Researcher: The binder covers a patch of beta-lactamase where helices and their adjoining loops present acidic side chains around a few hydrophobic ones.

The target sequence is: MRWLLPLLFWSLSLLANDDATLAKLFDDFGVKGTMVIESLDGKESFVYNEARAKMPLLPASTFKIPNTLIALEEGVVNEKSLIVWDKVKRSIPAWNQDQTLESAFKTSCVWCYQKFARHIGLEKYDSYLKKLHYGNEKTGNDVERFWLDGKLRISAYEQSAFLKKLYTNDLPFAQKHLDFLKKIMIDEQGANYTVRAKTGWAVPKDAEHHGWYVGYVESSKGVYFFATNLLTPSSDELPLRKSITLDALRYKKLLE

The starting binder, a 92-residue minibinder, is: DELERQYDRFIILAKILRKRMRKLRKALKKGDDSDKAERLYERVKKRYKFLKRKYKKAKKQLKNNPRGRRVLRGMKKALKSTKELLKEYKKR

Modelled complex:
């Protein structure tokens, strides 16, 4: 029986499947996690740690990408809405004030989107998640927390696939809502490139903490979708989500 | 260029270490020996060991580069300060 060879083959396969540039970056930053970078035409894929890239994980604030579209489509909020602060002081100073939809997205304002979620309701969320094919499509029973510590799960590969649907407008939302979301997702720009992205940080009580940076880049070399997930046991490591991703895009010549 | 990328990465990682060092130094001044302080010590120690390894690699790569000398000086200073703090905490 040659089944002892599968363990050695698995180790070699893992090494052979990792993009060398991405592997070096993870070592250089001293972080653990996964990264997926995929071209629009599906002909290029750069992956580090494919096992984790397939792992279903809490989306945390990366769910604000589809949730903004759902909130706009349901009319719970519009581009000009004032989101009035409930006067509850929270640990993130930027959250302790009135918001617009744009500022709520940019500051990752959880209470803002919880307010939207209460008005949207679980039935509509279940319907949208199925239409969108978003991750495991499960909300469970908590309308305010299903993306934070509830049942919703999405892998790095699935993040990339969803972002491709967003880019190609292959989602059941009015074009004006898609355009608005894409506008507020702009995170980095140069002369010949634009990076659109969202961060996330999952802090479940009973599981490992992890951080997301997911989005896409439009460059002279084409459009590429990315999803980075880092193990992030403390908040001081959160800046590394974006830093490692931008370095990966630079090494792949996607910020030109 | 690649040198600028390596420097920028080290600067980011050094900023994380410096924030942790400030918290640990504050805990040491107060005589804080809680589990929280011990976890902070371990995080500082882990990041120090990582950056020390990266410094050794950078030293080999940059020894003949005039711009690298400044980078190496900054790295060395941060590591020395961290080493002394870790020793002081361990002796408490």
């Amino acid at each position: 029986m040659r089944w002892l060879l599968p363990l050695l083959f698995w180790s070699l396969s893992l090494l052979a499947n990792d993009d060398a540039t991405l592997a070096k970056l993870f070592d250089d930053f001293g972080v653990k996690g996964t990264m997926v970078i995929e071209s629009l035409d599906g002909k290029e894929s750069f992956v580090y740690n494919e096992a984790r890239a397939k792992m279903p994980l809490l989306p945390a604030s990366t769910f604000k990408i589809p949730n903004t579209l759902i909130a706009l489509e349901e009319g719970v909020v519009n581009e000009k809405s004032l989101i009035v602060w409930d006067k509850v002081k929270r640990s993130i100073p930027a959250w302790n004030q009135d918001q617009t939809l744009e500022s709520a997205f940019k500051t990752s304002c959880v209470w803002c989107y919880q307010k939207f979620a209460r008005h949207i309701g679980l039935e509509k969320y279940d319907s949208y998640l199925k239409k969108l094919h978003y991750g495991n499509e499960k909300t469970g029973n908590d309308v305010e927390r299903f993306w934070l510590d509830g049942k919703l799960r999405i892998s790095a590969y699935e993040q990339s696939a969803f972002l491709k649907k967003l880019y190609t407008n292959d989602l059941p939302f009015a074009q004006k809502h898609l355009d608005f979301l894409k506008k507020i997702m702009i995170d980095e720009q140069g002369a010949n490139y634009t990076v659109r992205a969202k961060t996330g940080w999952a802090v479940p009580k009973d599981a490992e903490h992890h951080g997301w940076y997911v989005g896409y880049v439009e460059s002279s070399k084409g459009v590429y979708f990315f999803a980075t997930n880092l193990l992030t046991p403390s908040s001081d490591e959160l800046p590394l989500r974006k830093s490692i991703t931008l370095d990966a895009l630079r090494y792949k010549k996607l910020l030109e | 260029d690649e040198l600028e990328r390596q420097y920028d990465r080290f600067i980011i990682l050094a900023k994380i270490l410096r924030k942790r060092m400030r918290k640990l130094r504050k805990a040491l001044k107060k005589g804080d020996d809680s589990d929280k302080a011990e976890r902070l010590y371990e995080r500082v120690k882990k990041r120090y060991k990582f950056l020390k390894r990266k410094y050794k690699k950078a030293k080999k790569q940059l020894k003949n580069n005039p711009r690298g000398r400044r980078v190496l000086r900054g790295m060395k200073k941060a590591l020395k300060s961290t080493k002394e703090l870790l020793k002081e905490y361990k002796k408490r």

How do they meet?

Modeller: The binder's first helix runs from target Y251 past F29 and L240 to D236, while its second covers target D27 through G30. All structures and binding effects here are computed, not measured, and may be mistaken.

Researcher: The first round is R5M. Binder R5, in the first helix, lies against target R250. Is the substitution expected to enhance or reduce affinity?

Modeller: It is expected to enhance it. M5 touches target R250 and Y251, and probably helps by removing repulsion between positive charges, although binder E2 loses its hydrogen bond to Y251. R5M enters the parent sequence, the best design so far, against which each new substitution is judged.

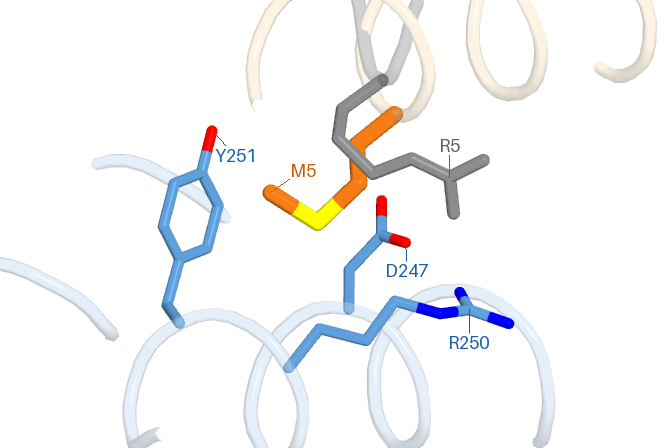
R5M beside target D247, R250 and Y251, with the old side chain gray, the new one orange and target residues blue. Here and below, any dashes link polar atoms that lie close in one sampled model; only those that persist from model to model count as bonds in the text.

Researcher: Binder I12, in the first helix, only grazes target L240 and S243. Does I12G make a better or a worse binder?

Modeller: A far worse one, by prediction. G12 makes no lasting target contact. Glycine probably leaves a gap and weakens the helix.

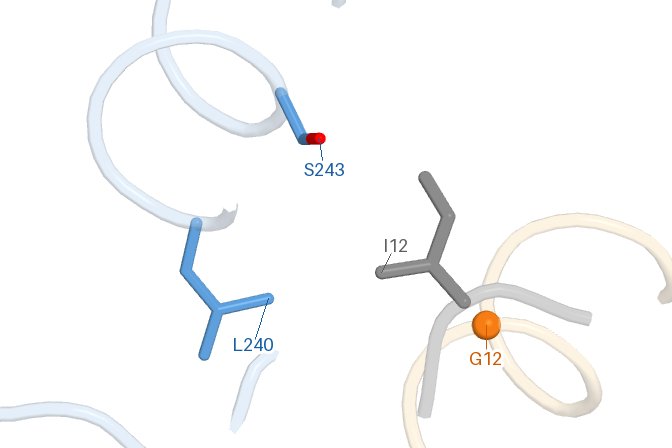
I12G with target L240 and S243.

Researcher: Binder E2, at the start of that helix, rests on target Y251. With E2K, would the complex be more or less stable?

Modeller: About equally stable in the model, so E2 stays. K2 also rests on Y251, suggesting that charge matters little here.

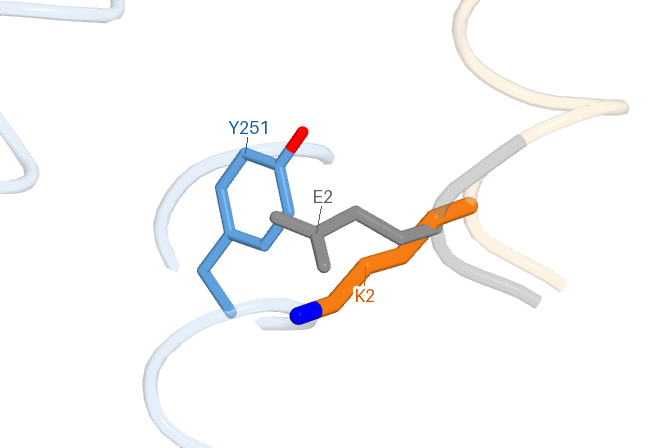
E2K with target Y251.

Researcher: Back to binder I12 and its light contact with target L240 and S243. Does I12N tighten or loosen the modelled complex?

Modeller: It loosens the modelled complex. N12 finds no steady partner, though binder E2 regains its hydrogen bond to target Y251. A polar amide likely suits the neighbouring leucine poorly.

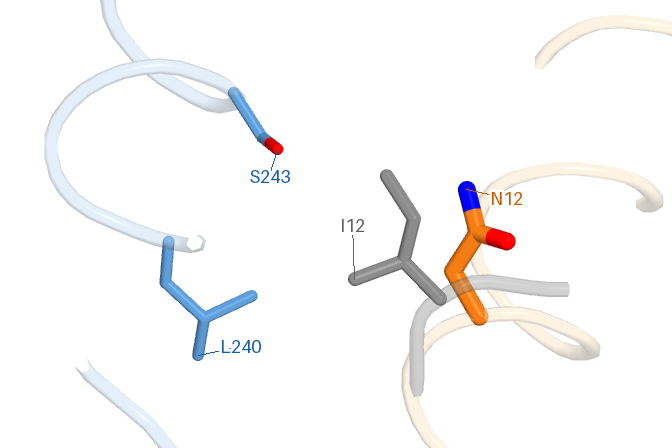
I12N with target L240 and S243.

Researcher: Binder K36, in the second helix, has no persistent target contact. Is K36E expected to raise or lower affinity?

Modeller: It is expected to raise it, and joins the parent sequence. E36 also stays off the target. Elsewhere, binder I16 reaches target E237, binder K19 meets target D236, and binder R47 hydrogen-bonds to the target G30 backbone, while binder L13 leaves target L240. The effect is presumably indirect, as no contact of E36 explains it.

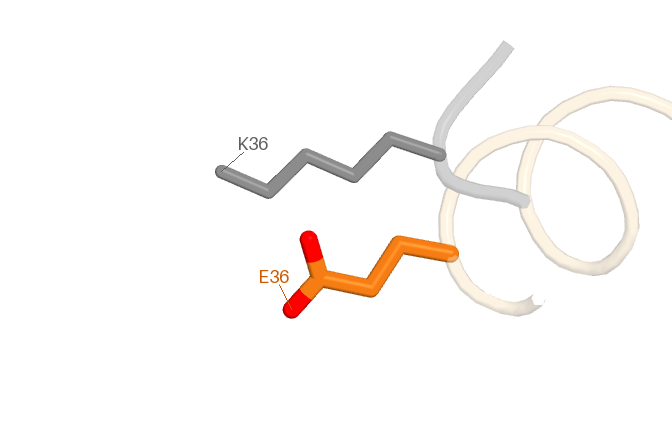
K36E, with no target residue close enough to draw.

Researcher: Binder E2 now both touches and hydrogen-bonds to target Y251. Would you assess E2L as a better or a worse binder?

Modeller: It is predicted to be much worse. L2 touches Y251 without the hydrogen bond, and the new contacts of binder I16 and K19 disappear. Those losses may contribute, but they don't fully explain so large a drop, since R5M gives up the same bond.

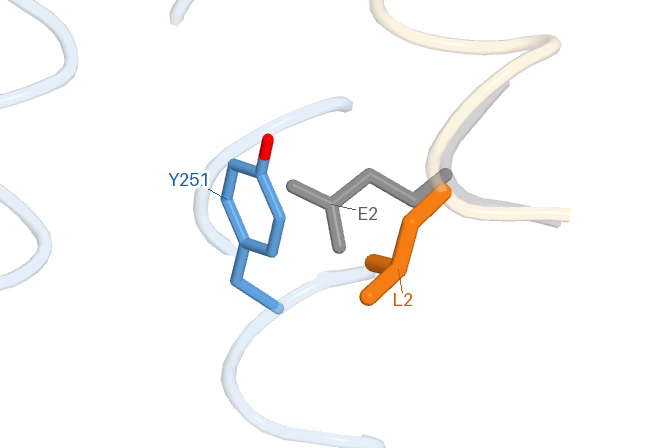
E2L with target Y251.

Researcher: Binder I16, in the first helix, sits against target D236, E237 and L240. Would I16M leave the complex more or less stable?

Modeller: Far less stable, as computed. M16 keeps E237 and L240 but loses D236. Binder I12 also loses target L240, and binder R20 loses its hydrogen bond to target S234 and its packing against E237. The longer, unbranched chain seems to disturb its neighbours' fit.

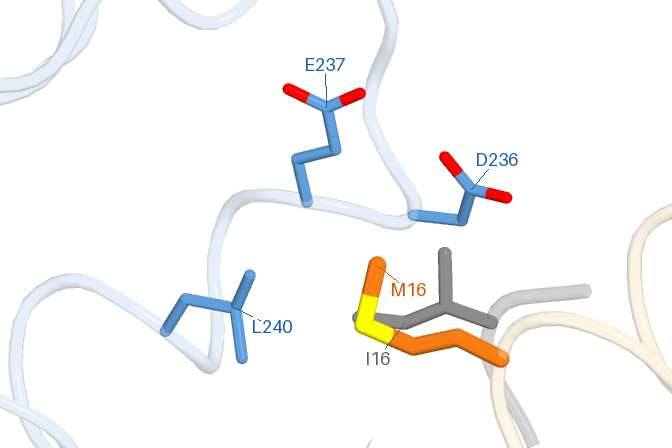
I16M with target D236, E237 and L240.

Researcher: Binder F50, in the second helix, covers target F29 and G30. In the model, does F50V tighten or loosen the complex?

Modeller: The predicted complex loosens. V50 reaches only G30, and contacts elsewhere are both gained and lost. Valine is probably too short to span this stretch.

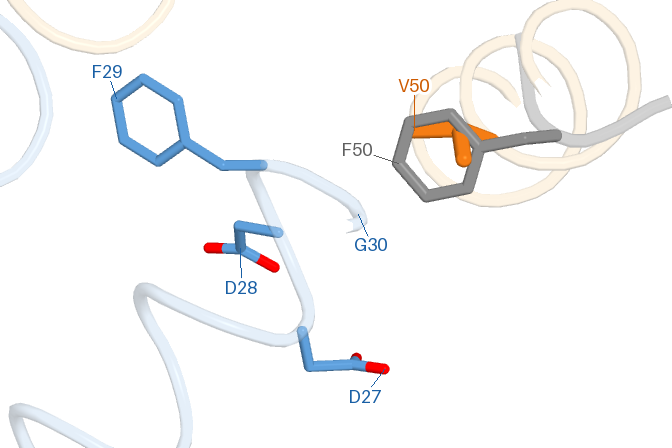
F50V with target D27, D28, F29 and G30.

Researcher: Binder I12 now nestles against target P239 and L240. Should we expect I12V to enhance or reduce affinity?

Modeller: Expect a reduction. V12 merely brushes target L240 and S243, and binder R20 no longer packs against target E237. Together with glycine and asparagine, this suggests the site needs isoleucine's hydrophobic bulk.

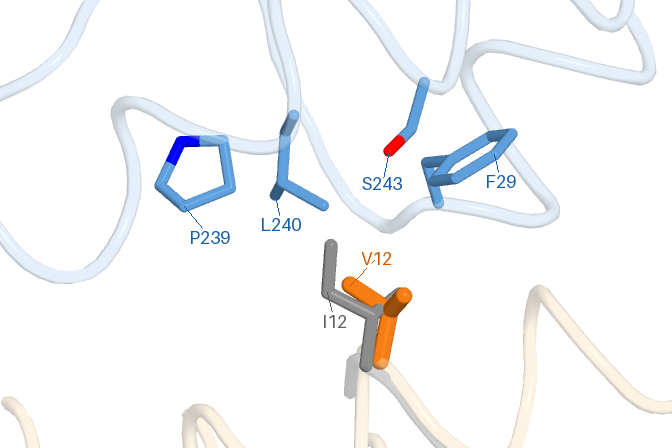
I12V with target F29, P239, L240 and S243.

Researcher: Binder F50 still lies over target F29 and G30. Does F50H give a better or a worse binder?

Modeller: A better one, the predictions say, so it is carried forward. H50 keeps both contacts and hydrogen-bonds to the target backbone at D27, D28 and G30. Binder R53 gains a salt bridge to target D27. Histidine likely preserves the reach of a ring while adding partners for exposed backbone groups.

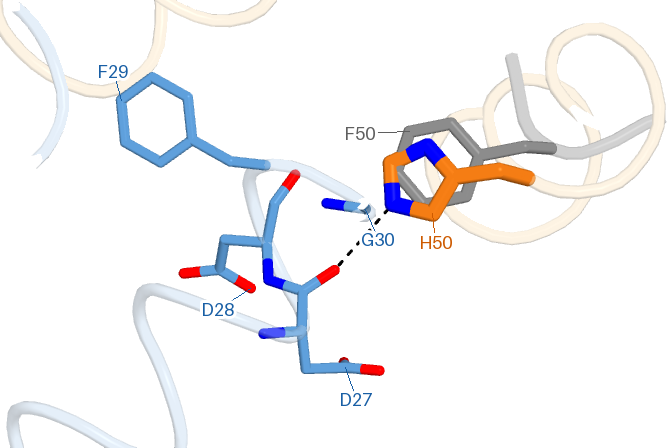
F50H with target D27, D28, F29 and G30.

Researcher: Binder R47, in the second helix, hydrogen-bonds to the target backbone at F29 and G30 and forms a salt bridge with E237. Would R47Y make the complex more or less stable?

Modeller: Much less stable, by prediction. Y47 only skims target F29, and binder H50 loses its contact there. Tyrosine apparently cannot replace arginine's flexible, charged link between two target segments.

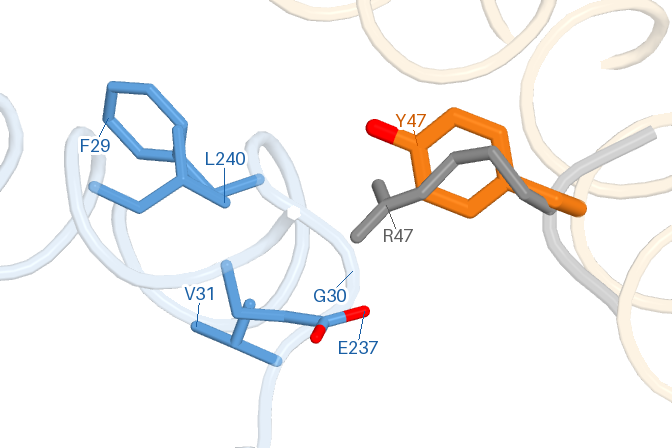
R47Y with target F29, G30, V31, E237 and L240.

Researcher: In this round, binder E2 simply leans on target Y251. Does E2Y tighten or loosen the computed complex?

Modeller: Neither; the modelled complex is about as tight, and E2 is retained. Y2 touches the same residue, so the extra ring seems to add little.

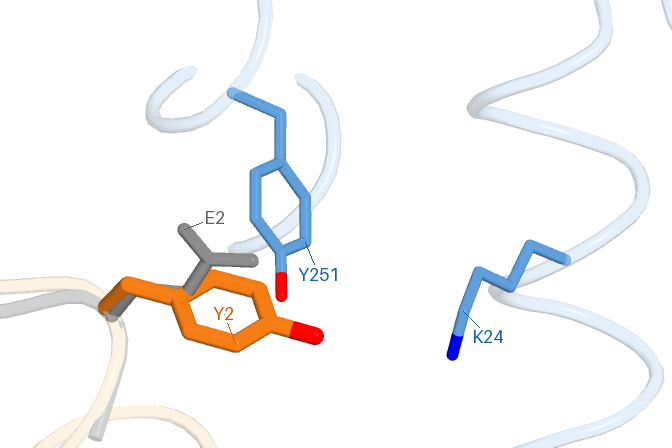
E2Y with target K24 and Y251.

Researcher: Binder K54, in the second helix, lies against target D27 and D28, forming salt bridges with both. Is K54Q expected to enhance or reduce affinity?

Modeller: It is expected to do neither, so K54 stays. Q54 touches D28 without the salt bridges, while binder K57 pairs with target D27, which may compensate.

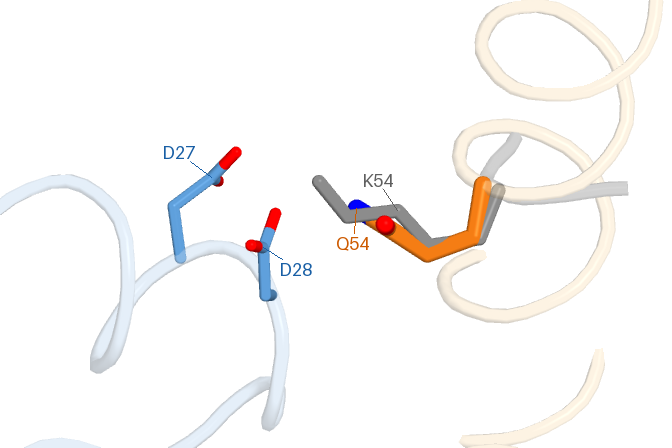
K54Q with target D27 and D28.

Researcher: Binder R20, in the first helix, hydrogen-bonds to target S234 and meets D236 and E237 through packing and salt bridges. Does R20Q make the binder better or worse?

Modeller: Better, as predicted, and it enters the parent sequence. Q20 hydrogen-bonds to S234 and E237 and still touches D236. Binder K23 gains a salt bridge to target D236, while binder R47 loses its own to target E237. The shorter amide may fit this spot better, leaving a neighbour to supply the charge.

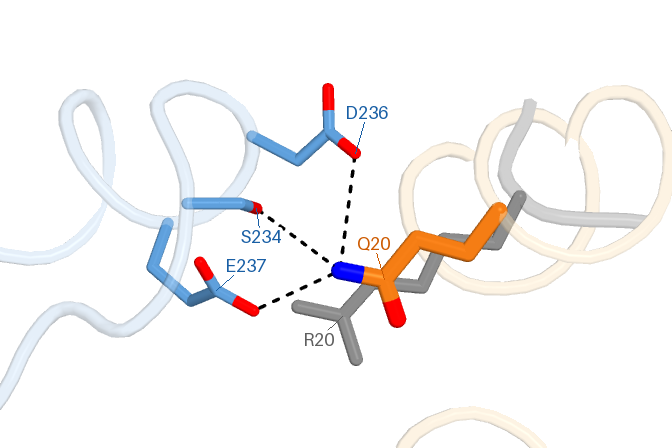
R20Q with target S234, D236 and E237.

Researcher: Binder E2 remains against target Y251. If E2A went in, would the complex be more or less stable?

Modeller: About equally stable in the model, so the parent sequence stands. A2 has no lasting target contact, suggesting that this packing is dispensable and leaving the leucine result largely unexplained.

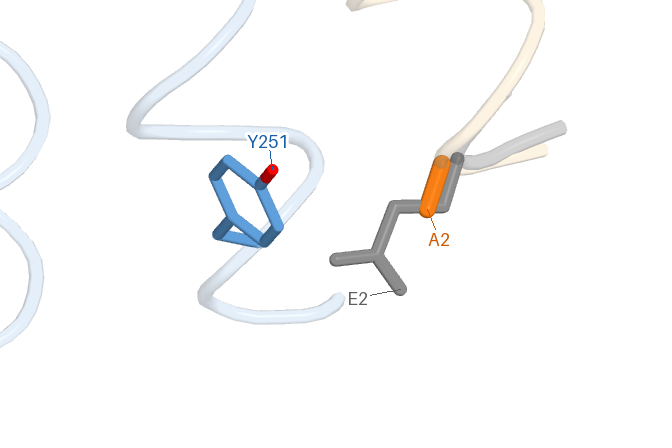
E2A with target Y251.

Researcher: Which design is best overall?

Modeller: The one with R5M+R20Q+K36E+F50H. It is predicted to bind far better than the start, and its interface is modelled with confidence.

Its sequence is: DELEMQYDRFIILAKILRKQMRKLRKALKKGDDSDEAERLYERVKKRYKHLKRKYKKAKKQLKNNPRGRRVLRGMKKALKSTKELLKEYKKR

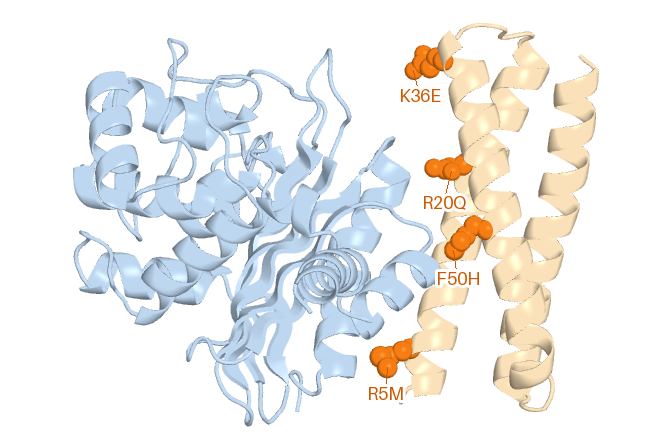
The whole final complex, with the target pale blue, the binder pale orange and side chains that differ from the start as orange spheres.

Researcher: What does this target want from a binder?

Modeller: Along the binder's first helix, the predictions favor uncharged methionine at 5 beside target R250 and Y251, isoleucines at 12 and 16 around target L240, and glutamine at 20 for target S234 and E237. On the second helix, they favor arginine at 47 and histidine at 50, both bonding to the target backbone between D27 and G30, plus glutamate at 36, away from the interface.

Binder R9, K19, K23, R53 and K54 meet the target's acidic side chains, and binder L13 covers target F29. Of these, only K54 is varied, and it appears replaceable. Binder position 2 tolerates lysine, tyrosine or alanine, but not leucine. The predictions also argue against smaller or polar residues at 12, methionine at 16, tyrosine at 47 and valine at 50.